# Mutating a nanobody against a histidine kinase

The target was a histidine kinase, possibly a single domain of it: MNKNIMLITECLSGRILHDFASSMQGIVGGLEELEENNPNMQNEALSLLKESSDDLIYKYKVMKQAYSRSSDNCSFVKTKSNIENYLLKKK

The starting nanobody, numbered sequentially along its chain, was: QVQLQESGGGLVAAGGSLRLSCAASGNIDSVSRVGWYRQAPGKERELVASIFNFGPTLYADSVKGRFTISRDNAKNTVYLAMASLKPEDTAVYYCAARDPSRGLLRGRRGNRYKYWGQGTQVTVSS

Computed backbone of the complex, before any changes:
Amino acid sequence: MNKNIMLITECLSGRILHDFASSMQGIVGGLEELEENNPNMQNEALSLLKESSDDLIYKYKVMKQAYSRSSDNCSFVKTKSNIENYLLKKK
Amino acid sequence: QVQLQESGGGLVAAGGSLRLSCAASGNIDSVSRVGWYRQAPGKERELVASIFNFGPTLYADSVKGRFTISRDNAKNTVYLAMASLKPEDTAVYYCAARDPSRGLLRGRRGNRYKYWGQGTQVTVSS
Repeated sequence: MNKNIMLITECLSGRILHDFASSMQGIVGGLEELEENNPNMQNEALSLLKESSDDLIYKYKVMKQAYSRSSDNCSFVKTKSNIENYLLKKK
Repeated sequence: QVQLQESGGGLVAAGGSLRLSCAASGNIDSVSRVGWYRQAPGKERELVASIFNFGPTLYADSVKGRFTISRDNAKNTVYLAMASLKPEDTAVYYCAARDPSRGLLRGRRGNRYKYWGQGTQVTVSS
């Protein structure tokens, strides 16, 4: 039982890190492209920057809610459900 | 250290489609970004589309909606699917790969592509 919980935690942590890396790379890529001053790419670079920033904020909010506790008690079922919902939305 | 080989160019009628391939070999773990550039006669080389290793993409205004960049990680190959081709798309198309960034925005050498393919000609007839 404890080994299965550790394996699930490691898989979830790896997936979460990968999802954040995509948003961060979009932010960096958008900023890099704005610095190139290529007129043909400015609108796309701004759009990528905005979308990636919004997506990162959303992922942070979802992750924060997934690890939240109720004011009355802490429930493994609720924490598990919040994490599962985050992973399903990513798919 | 990284070798890039383009293929898939050719002659096509206006409105037609082509798919370019950029096969990468060598130390590909050092590549964070692949871009397709094109150079028409008498013009400067311009970025057409770019894909980052975690998935984000960028497209030049002139090709957005017509071109699609994608990656097959199993084959270490990046594709540029070109549809609704116009005579003004006629150019030599190059793939380029970026080495690891020293800093995201302010690295010593800046945001430069280090590795370039030999190019593949795309000619769109009217």

All structures and effects on binding described here were computed rather than measured, however plausible they seem.

## Variant 1: Thr57 to Ser

Thr57, in the binder's CDR2 loop, only grazed target Glu44 and Leu48. Its mutation to Ser was predicted to be harmful, so the starting design remained the template, the best design so far.

Ser57 kept only the faint contact with target Glu44, and binder Asn53 exchanged its hydrogen bond to target Gln25 for one involving backbone. The branched side chain of threonine may have helped to hold the loop's shape.

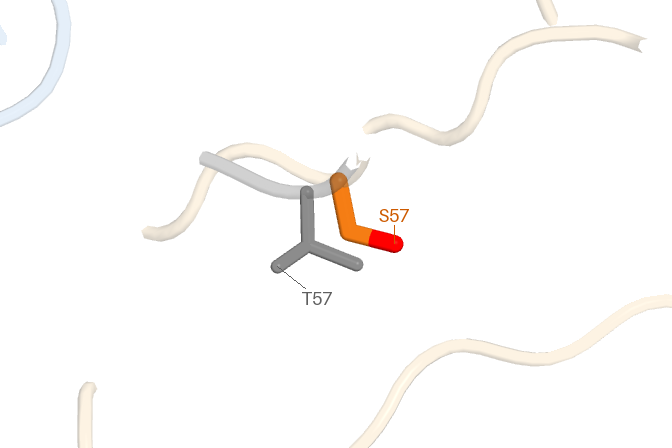
Thr57 to Ser, with the old side chain gray and the new one orange; target residues, blue in other close-ups, are too distant to appear. Throughout, dashed lines are the polar contacts of just the one model drawn; some don't hold up in repeat predictions, and the text doesn't count them.

## Variant 2: Phe52 to Thr, Asn53 to His, Leu105 to Lys

In CDR2, Phe52 lay against target Gln25 and Gly29, and Asn53 hydrogen-bonded to the same glutamine. Leu105 in CDR3 brushed target Val28, Leu31 and Glu35. The variant was far inferior by the score and was discarded.

No reliable binding arrangement emerged. Glycine leaves a flat patch on a helix that an aromatic ring can cover, so losing Phe52 was a plausible cause, although the three mutations were not separated.

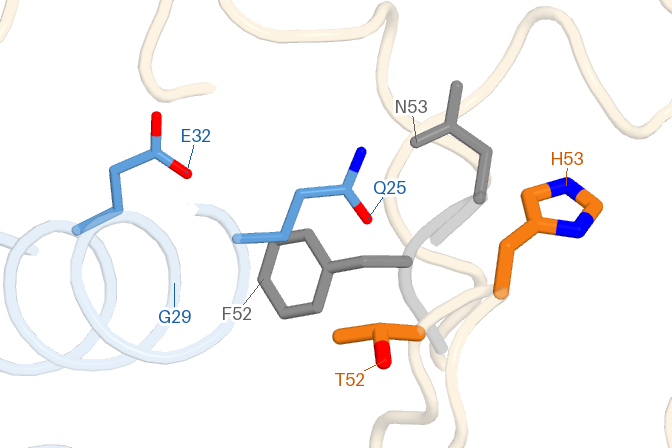
Phe52 to Thr and Asn53 to His, beside target Gln25, Gly29 and Glu32.

## Variant 3: Leu58 to Phe

Leu58 in CDR2 nestled among target Glu33, Met41, Glu44 and Leu48. Phenylalanine here was predicted to be very harmful, and leucine stayed.

The variant could not be placed on the target with confidence. Both residues are hydrophobic, which suggested that shape also mattered: a broad, rigid ring may not fit a hollow that accepts leucine.

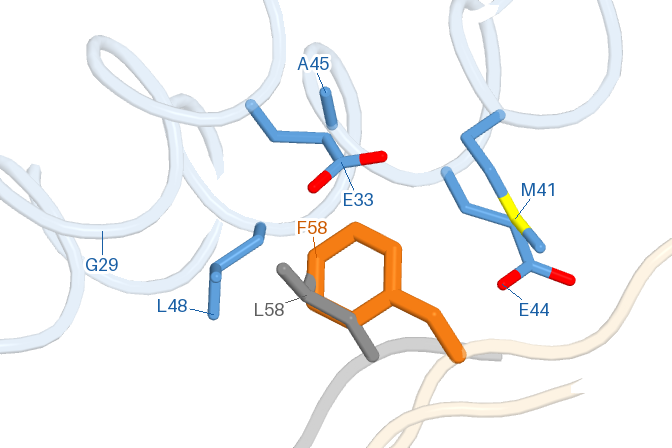
Leu58 to Phe, among target Glu33, Met41, Glu44, Ala45 and Leu48.

## Variant 4: Ser32 to Asp

Binder Ser32, in CDR1, made only glancing contact with target Gln25. The Asp variant was superior by the score and became the template.

Asp32 touched that glutamine just as lightly. Elsewhere, binder Tyr59 gained packing against target Glu44, while binder Arg33 lost its salt bridge to target Glu32 and kept the one to Glu33. These contacts did not clearly explain the gain.

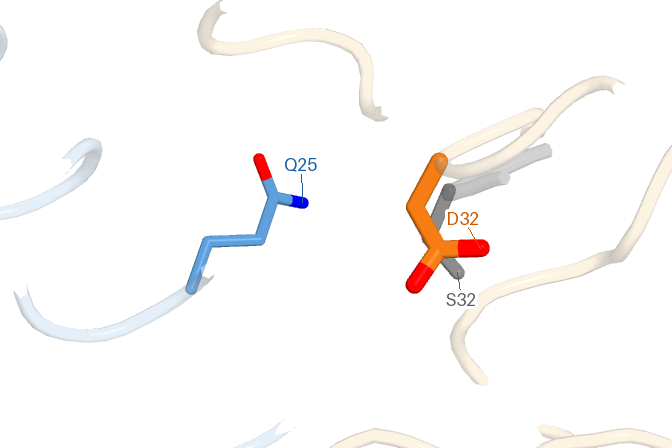
Ser32 to Asp, near target Gln25.

## Variant 5: Arg33 to Thr, Thr57 to Ser, Tyr59 to Pro

Arg33 in CDR1 formed a salt bridge with target Glu33. In CDR2, Thr57 skimmed target Glu44 and Leu48, while Tyr59 met Glu44 through packing and a backbone hydrogen bond. Together, the mutations were predicted to be strongly harmful, and none was kept.

The modelled complex was too uncertain to show new contacts. Ser57 had already been unfavorable alone, and removing the arginine's charge probably added to the cost. The proline's effect could not be separated from theirs.

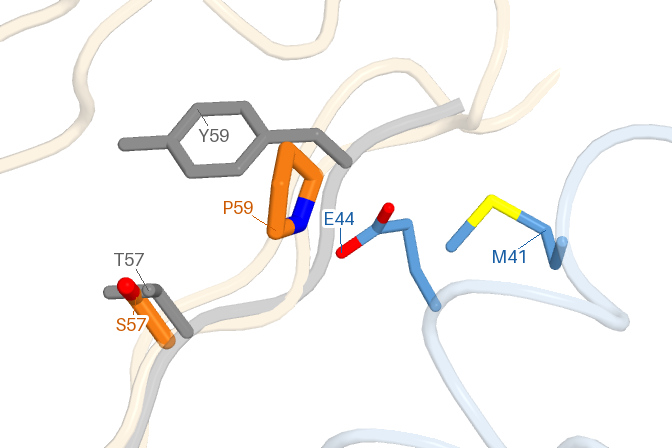
Tyr59 to Pro and Thr57 to Ser, with target Met41 and Glu44.

## Variant 6: Leu58 to Trp

In the current template, binder Leu58 rested against target Glu33, Glu44 and Leu48. By the score, the Trp variant was greatly inferior, leaving the template unchanged.

No dependable placement was found. As with phenylalanine, the likely difficulty was a large aromatic group crowding a site suited to leucine.

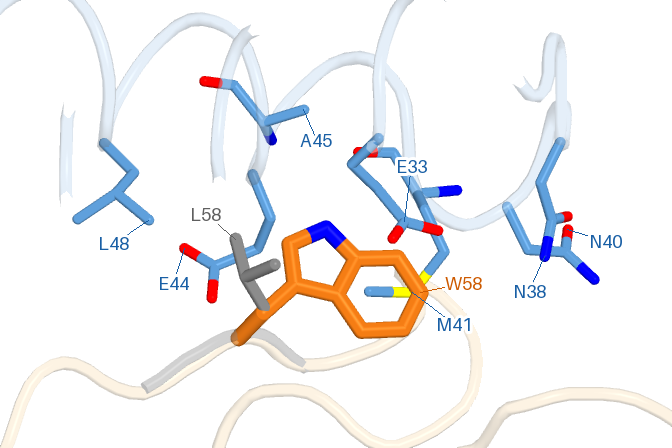
Leu58 to Trp, overlaid on the template's pose, among target residues including Glu33, Met41, Glu44 and Leu48.

## Variant 7: Phe54 to Tyr, Gly103 to Ala

Phe54 in CDR2 covered target His18, Ala21, Ser22 and Gln25, with backbone hydrogen bonds to the last two. Gly103 in CDR3 scarcely reached target Glu32. The pair was predicted to be harmless but offered no advantage, so the template stood.

Tyr54 reproduced the contacts of phenylalanine, suggesting that there was room for its hydroxyl. Ala103 had no lasting contact with the target.

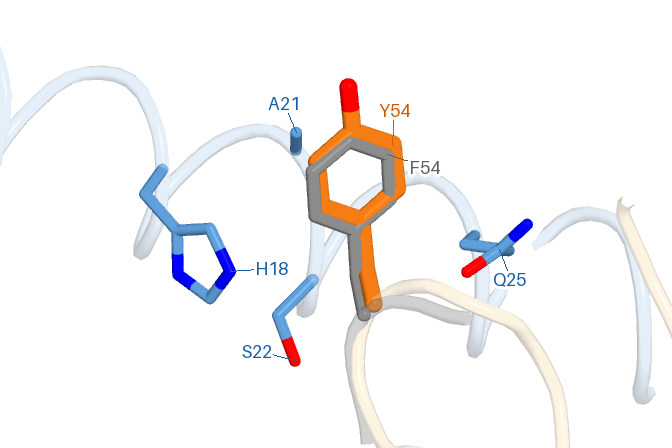
Phe54 to Tyr, against target His18, Ala21, Ser22 and Gln25.

## Variant 8: Phe54 to Leu

Binder Phe54, whose contacts ran along the target helix from His18 to Gln25, was next changed to leucine alone. The variant was about level with the template by the score and was not adopted.

Leu54 no longer reached target His18, but retained the packing against Ala21, Ser22 and Gln25 and the backbone hydrogen bonds. Binder Asp61 also lost its packing against target Asn40. An aromatic ring at position 54 thus seemed dispensable, perhaps because the backbone bonds and a smaller nonpolar surface sufficed.

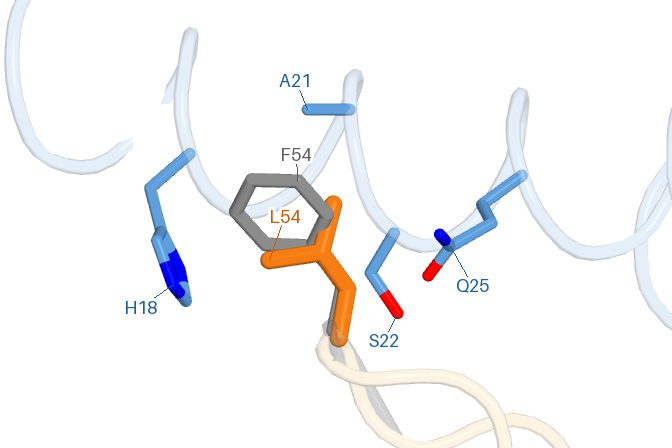
Phe54 to Leu, alongside target His18, Ala21, Ser22 and Gln25.

## Variant 9: Arg33 to Tyr, Tyr59 to Phe, Gly107 to Ala

Binder Arg33 paired with target Glu33, and binder Tyr59 packed against target Glu44 and shared a backbone hydrogen bond with it. Gly107 in CDR3 lightly touched target Glu32 and Glu35. This combination was predicted to be very harmful and was dropped.

Neither Tyr33 nor Ala107 held a steady contact, and Phe59 kept the backbone bond but lost the packing. The missing salt bridge was a reasonable suspect on this acidic surface, although the other mutations may have contributed.

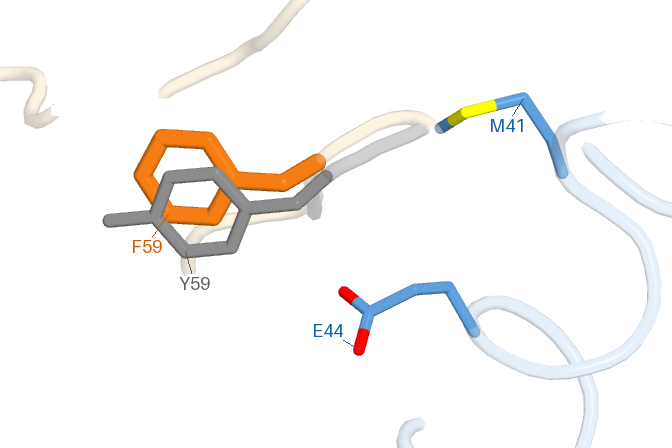
Tyr59 to Phe, next to target Met41 and Glu44.

## Variant 10: Phe52 to Asn, Pro56 to Val, Leu104 to Arg

Within CDR2, Phe52 covered target Gln25 and Gly29, and Pro56 sat against target Gln25, Gly26 and Leu48. Leu104 in CDR3 had no consistent partner in this template. The result was far inferior by the score and was set aside.

Its binding mode was unresolved. Both rings that lay over the target's glycines had been removed, which may have spoiled the close fit, but no single mutation could be blamed.

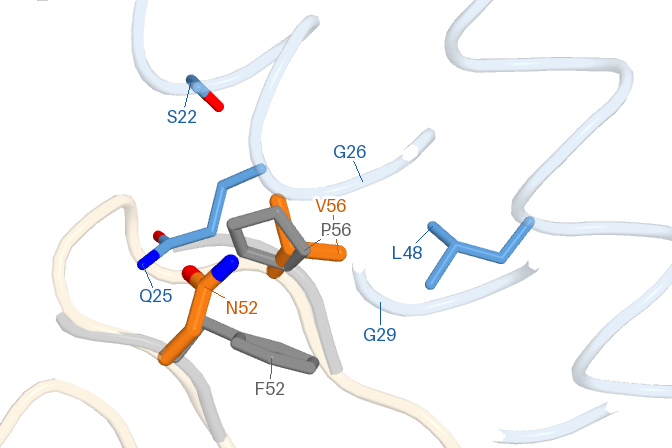
Pro56 to Val and Phe52 to Asn, overlaid on the template's pose, with target Ser22, Gln25, Gly26, Gly29 and Leu48.

## Variant 11: Arg33 to Ala, Pro56 to Leu, Arg98 to Val

Arg33 in CDR1 and Arg98 in CDR3 formed salt bridges with target Glu33 and Glu32, respectively. Binder Pro56 contacted target Gln25, Gly26 and Leu48. Replacing all three was predicted to be severely harmful, and the template was retained.

No convincing complex was obtained. Alanine and valine cannot supply the charge that complemented the glutamates, and leucine lacks proline's backbone constraint. Any of these losses could have mattered.

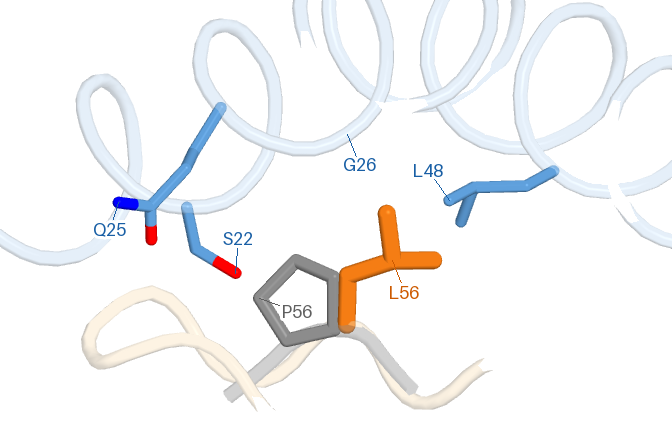
Pro56 to Leu, overlaid on the template's pose, near target Ser22, Gln25, Gly26 and Leu48.

## Variant 12: Gly55 to Leu

Gly55 in CDR2 made only marginal contact with target Gln25. The Leu variant was markedly inferior by the score, so glycine remained.

The nanobody's position on the target became uncertain. Glycine permits tight turns and takes up little room, so leucine may have distorted the loop or collided with the helix. A residue can evidently matter while making almost no contact itself.

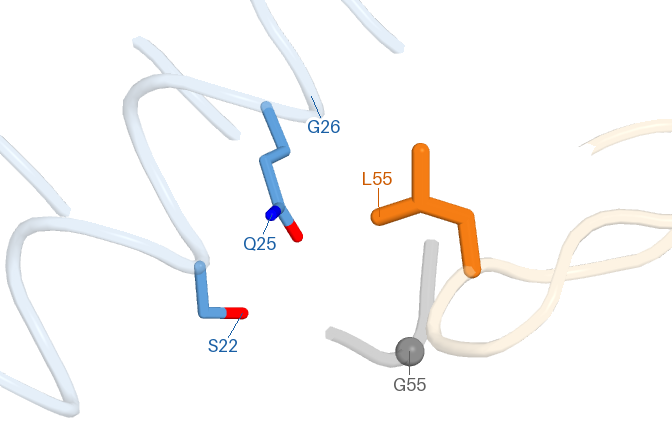
Gly55 to Leu, beside target Ser22, Gln25 and Gly26.

## Variant 13: Phe54 to Pro, Leu58 to Trp

Binder Phe54 lay along target His18, Ala21, Ser22 and Gln25, and binder Leu58 met target Glu33, Glu44 and Leu48. The double mutation was predicted to be highly harmful and was not carried forward.

New contacts could not be assigned reliably. Trp58 had been very unfavorable alone and could account for the result. Proline might also have disturbed the backbone hydrogen bonds at position 54, but that effect was not isolated.

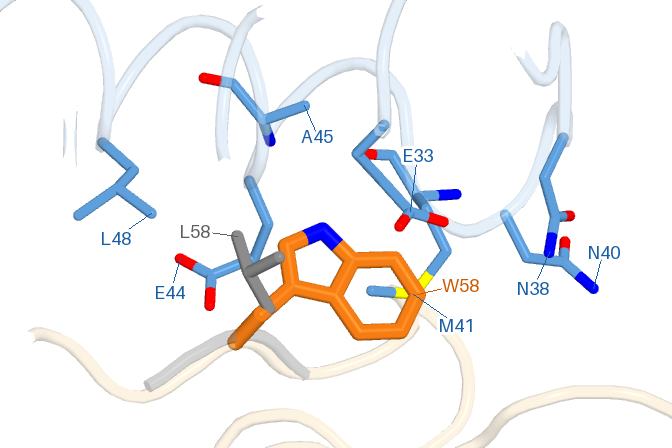
Leu58 to Trp, laid onto the template's pose, with target residues including Glu33, Met41, Glu44 and Leu48.

## Variant 14: Phe52 to Gln, Leu104 to Lys

The ring of binder Phe52 rested on target Gln25 and Gly29, whereas binder Leu104 made no persistent contact. By the score, this variant was far inferior, and the template stayed.

It yielded no trustworthy binding geometry. Every variant with a polar, nonaromatic residue at position 52 had now fared badly, hinting that the ring was needed. Each had also put a positive charge at binder position 104 or 105, however, which remained an alternative explanation.

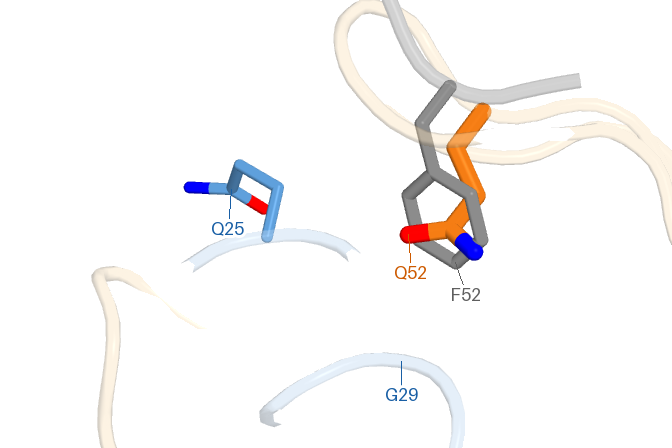
Phe52 to Gln, facing target Gln25 and Gly29.

## Variant 15: Tyr59 to Pro, Tyr113 to Phe

Binder Tyr59 engaged target Glu44 by packing and a backbone hydrogen bond, while Tyr113 in CDR3 had no stable target contact. The two mutations were predicted to be helpful, and both joined Asp32 in the template.

Pro59, which has no backbone NH, lost the hydrogen bond but still leaned on target Glu44. Phe113 gained no steady contact. Binder Leu58 now reached target Ala45, and framework Asp61 gained packing against target Met41 and a hydrogen bond to the backbone of target Asn43. Binder Pro56 lost its packing against target Leu48.

Proline may have settled this stretch in a favorable shape, though a contribution from Phe113 could not be excluded. In hindsight, the other two mutations were the likelier liabilities in variant 5.

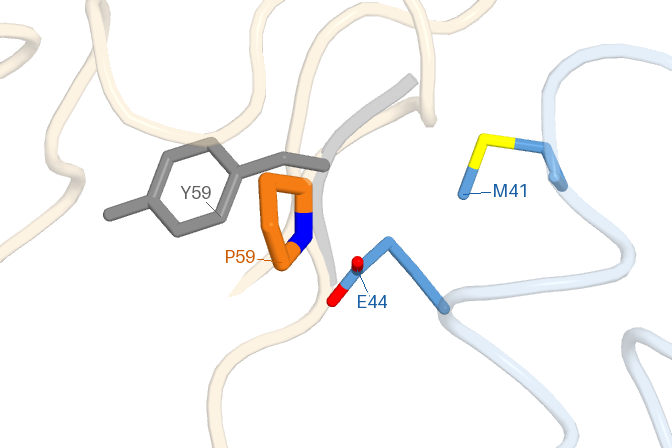
Tyr59 to Pro, near target Met41 and Glu44.

## Variant 16: Gly55 to Asn, Arg98 to Leu, Arg112 to Lys

Binder Gly55 just brushed target Gln25. In CDR3 of the new template, Arg98 and Arg112 formed salt bridges with target Glu32 and Glu36, respectively. The variant proved greatly inferior by the score and was discarded.

No well-defined complex was predicted. Lysine preserves positive charge, so the uncharged Leu98 and the loss of glycine seemed likelier causes, the latter in keeping with variant 12.

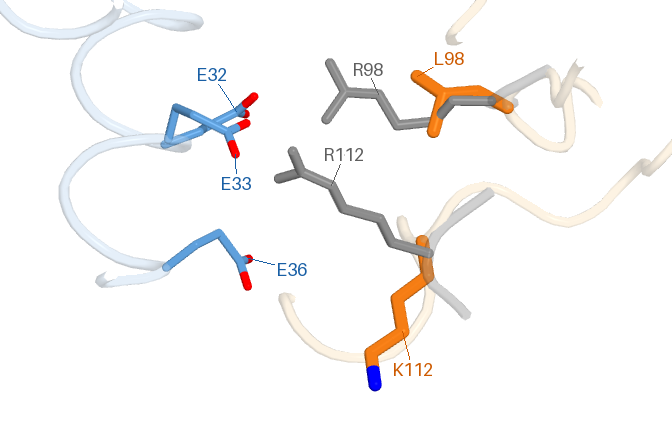
Arg112 to Lys and Arg98 to Leu, overlaid on the template's pose, with target Glu32, Glu33 and Glu36.

## Variant 17: Ser30 to Gly, Phe52 to Trp, Phe54 to Leu

Ser30 in CDR1 had no regular target contact. Binder Phe52 lay over target Gln25 and Gly29, and binder Phe54 over target His18, Ala21, Ser22 and Gln25. This variant was superior by the score, and all three mutations entered the template.

Trp52 kept the old ring's contacts and extended to target Leu48. Leu54 again gave up target His18 while preserving its backbone hydrogen bonds, Gly30 made no steady contact, and binder Pro56 lost packing against target Ser22. Since Leu54 had been neutral in an earlier template, the broader ring of Trp52 was a plausible source of the gain, but it was never tested alone.

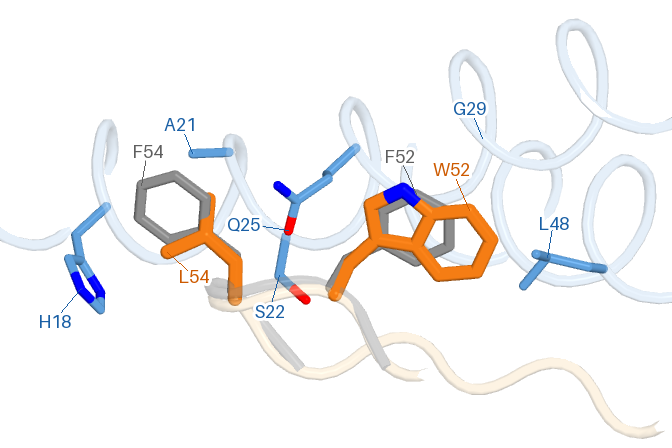
Phe54 to Leu and Phe52 to Trp, against target His18, Ala21, Ser22, Gln25, Gly29 and Leu48.

## Variant 18: Leu58 to Gln

Binder Leu58 was now surrounded by target Glu33, Met41, Glu44, Ala45 and Leu48. Mutation to Gln was predicted to be very harmful, and leucine was kept.

Gln58 touched the same residues, so the contacts alone did not explain the outcome. Its amide probably paid a penalty for leaving water to sit beside methionine, alanine and leucine without compensating hydrogen bonds.

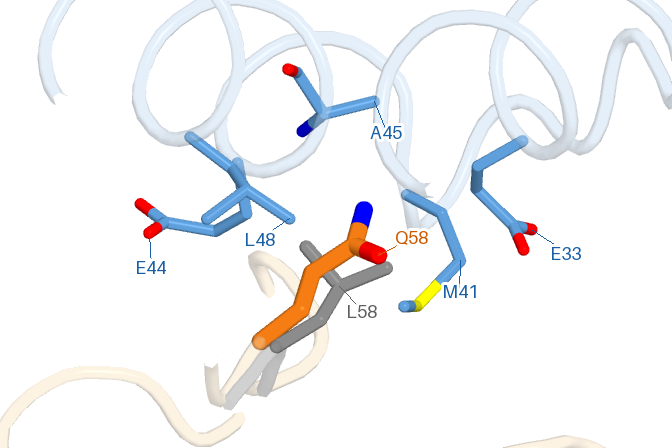
Leu58 to Gln, among target Glu33, Met41, Glu44, Ala45 and Leu48.

## The final design

The best design overall was variant 17: QVQLQESGGGLVAAGGSLRLSCAASGNIDGVDRVGWYRQAPGKERELVASIWNLGPTLPADSVKGRFTISRDNAKNTVYLAMASLKPEDTAVYYCAARDPSRGLLRGRRGNRFKYWGQGTQVTVSS

It carried Ser30 to Gly, Ser32 to Asp, Phe52 to Trp, Phe54 to Leu, Tyr59 to Pro and Tyr113 to Phe. It was far superior to the starting nanobody by the score, and its interface was predicted with moderate confidence.

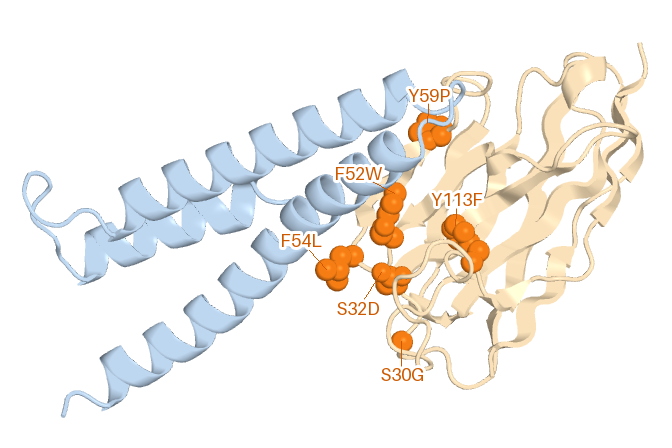
The whole final complex, with the target pale blue, the binder pale orange and the side chains that differ from the start as orange spheres.

## What the predictions favored against this target

CDR2 carried most of the modelled interface. The clearest preference was for leucine at binder position 58, against target Met41, Ala45 and Leu48, where both larger aromatics and polar glutamine were strongly disfavored. The best designs covered target Gln25, Gly26 and Gly29 with Pro56 and an aromatic residue at 52, finally tryptophan, although that evidence came from combined mutations. Position 54 accepted Phe, Tyr or Leu, each preserving the backbone hydrogen bonds, and position 59 accommodated proline.

Polar contacts surrounded this core. Binder Arg33 and Arg98 paired with target Glu33 and Glu32, and binder Asn53 hydrogen-bonded to target Gln25. Framework Leu47, Asp61, Ser62 and Lys64 engaged the target from Asn40 to Glu44, but were never varied.

The predictions therefore favored keeping Leu58, along with Gly55 and Thr57, which probably shaped the loop. Less directly, they argued against removing either arginine, replacing Pro56, or combining a polar, nonaromatic residue at 52 with added positive charge at 104 or 105.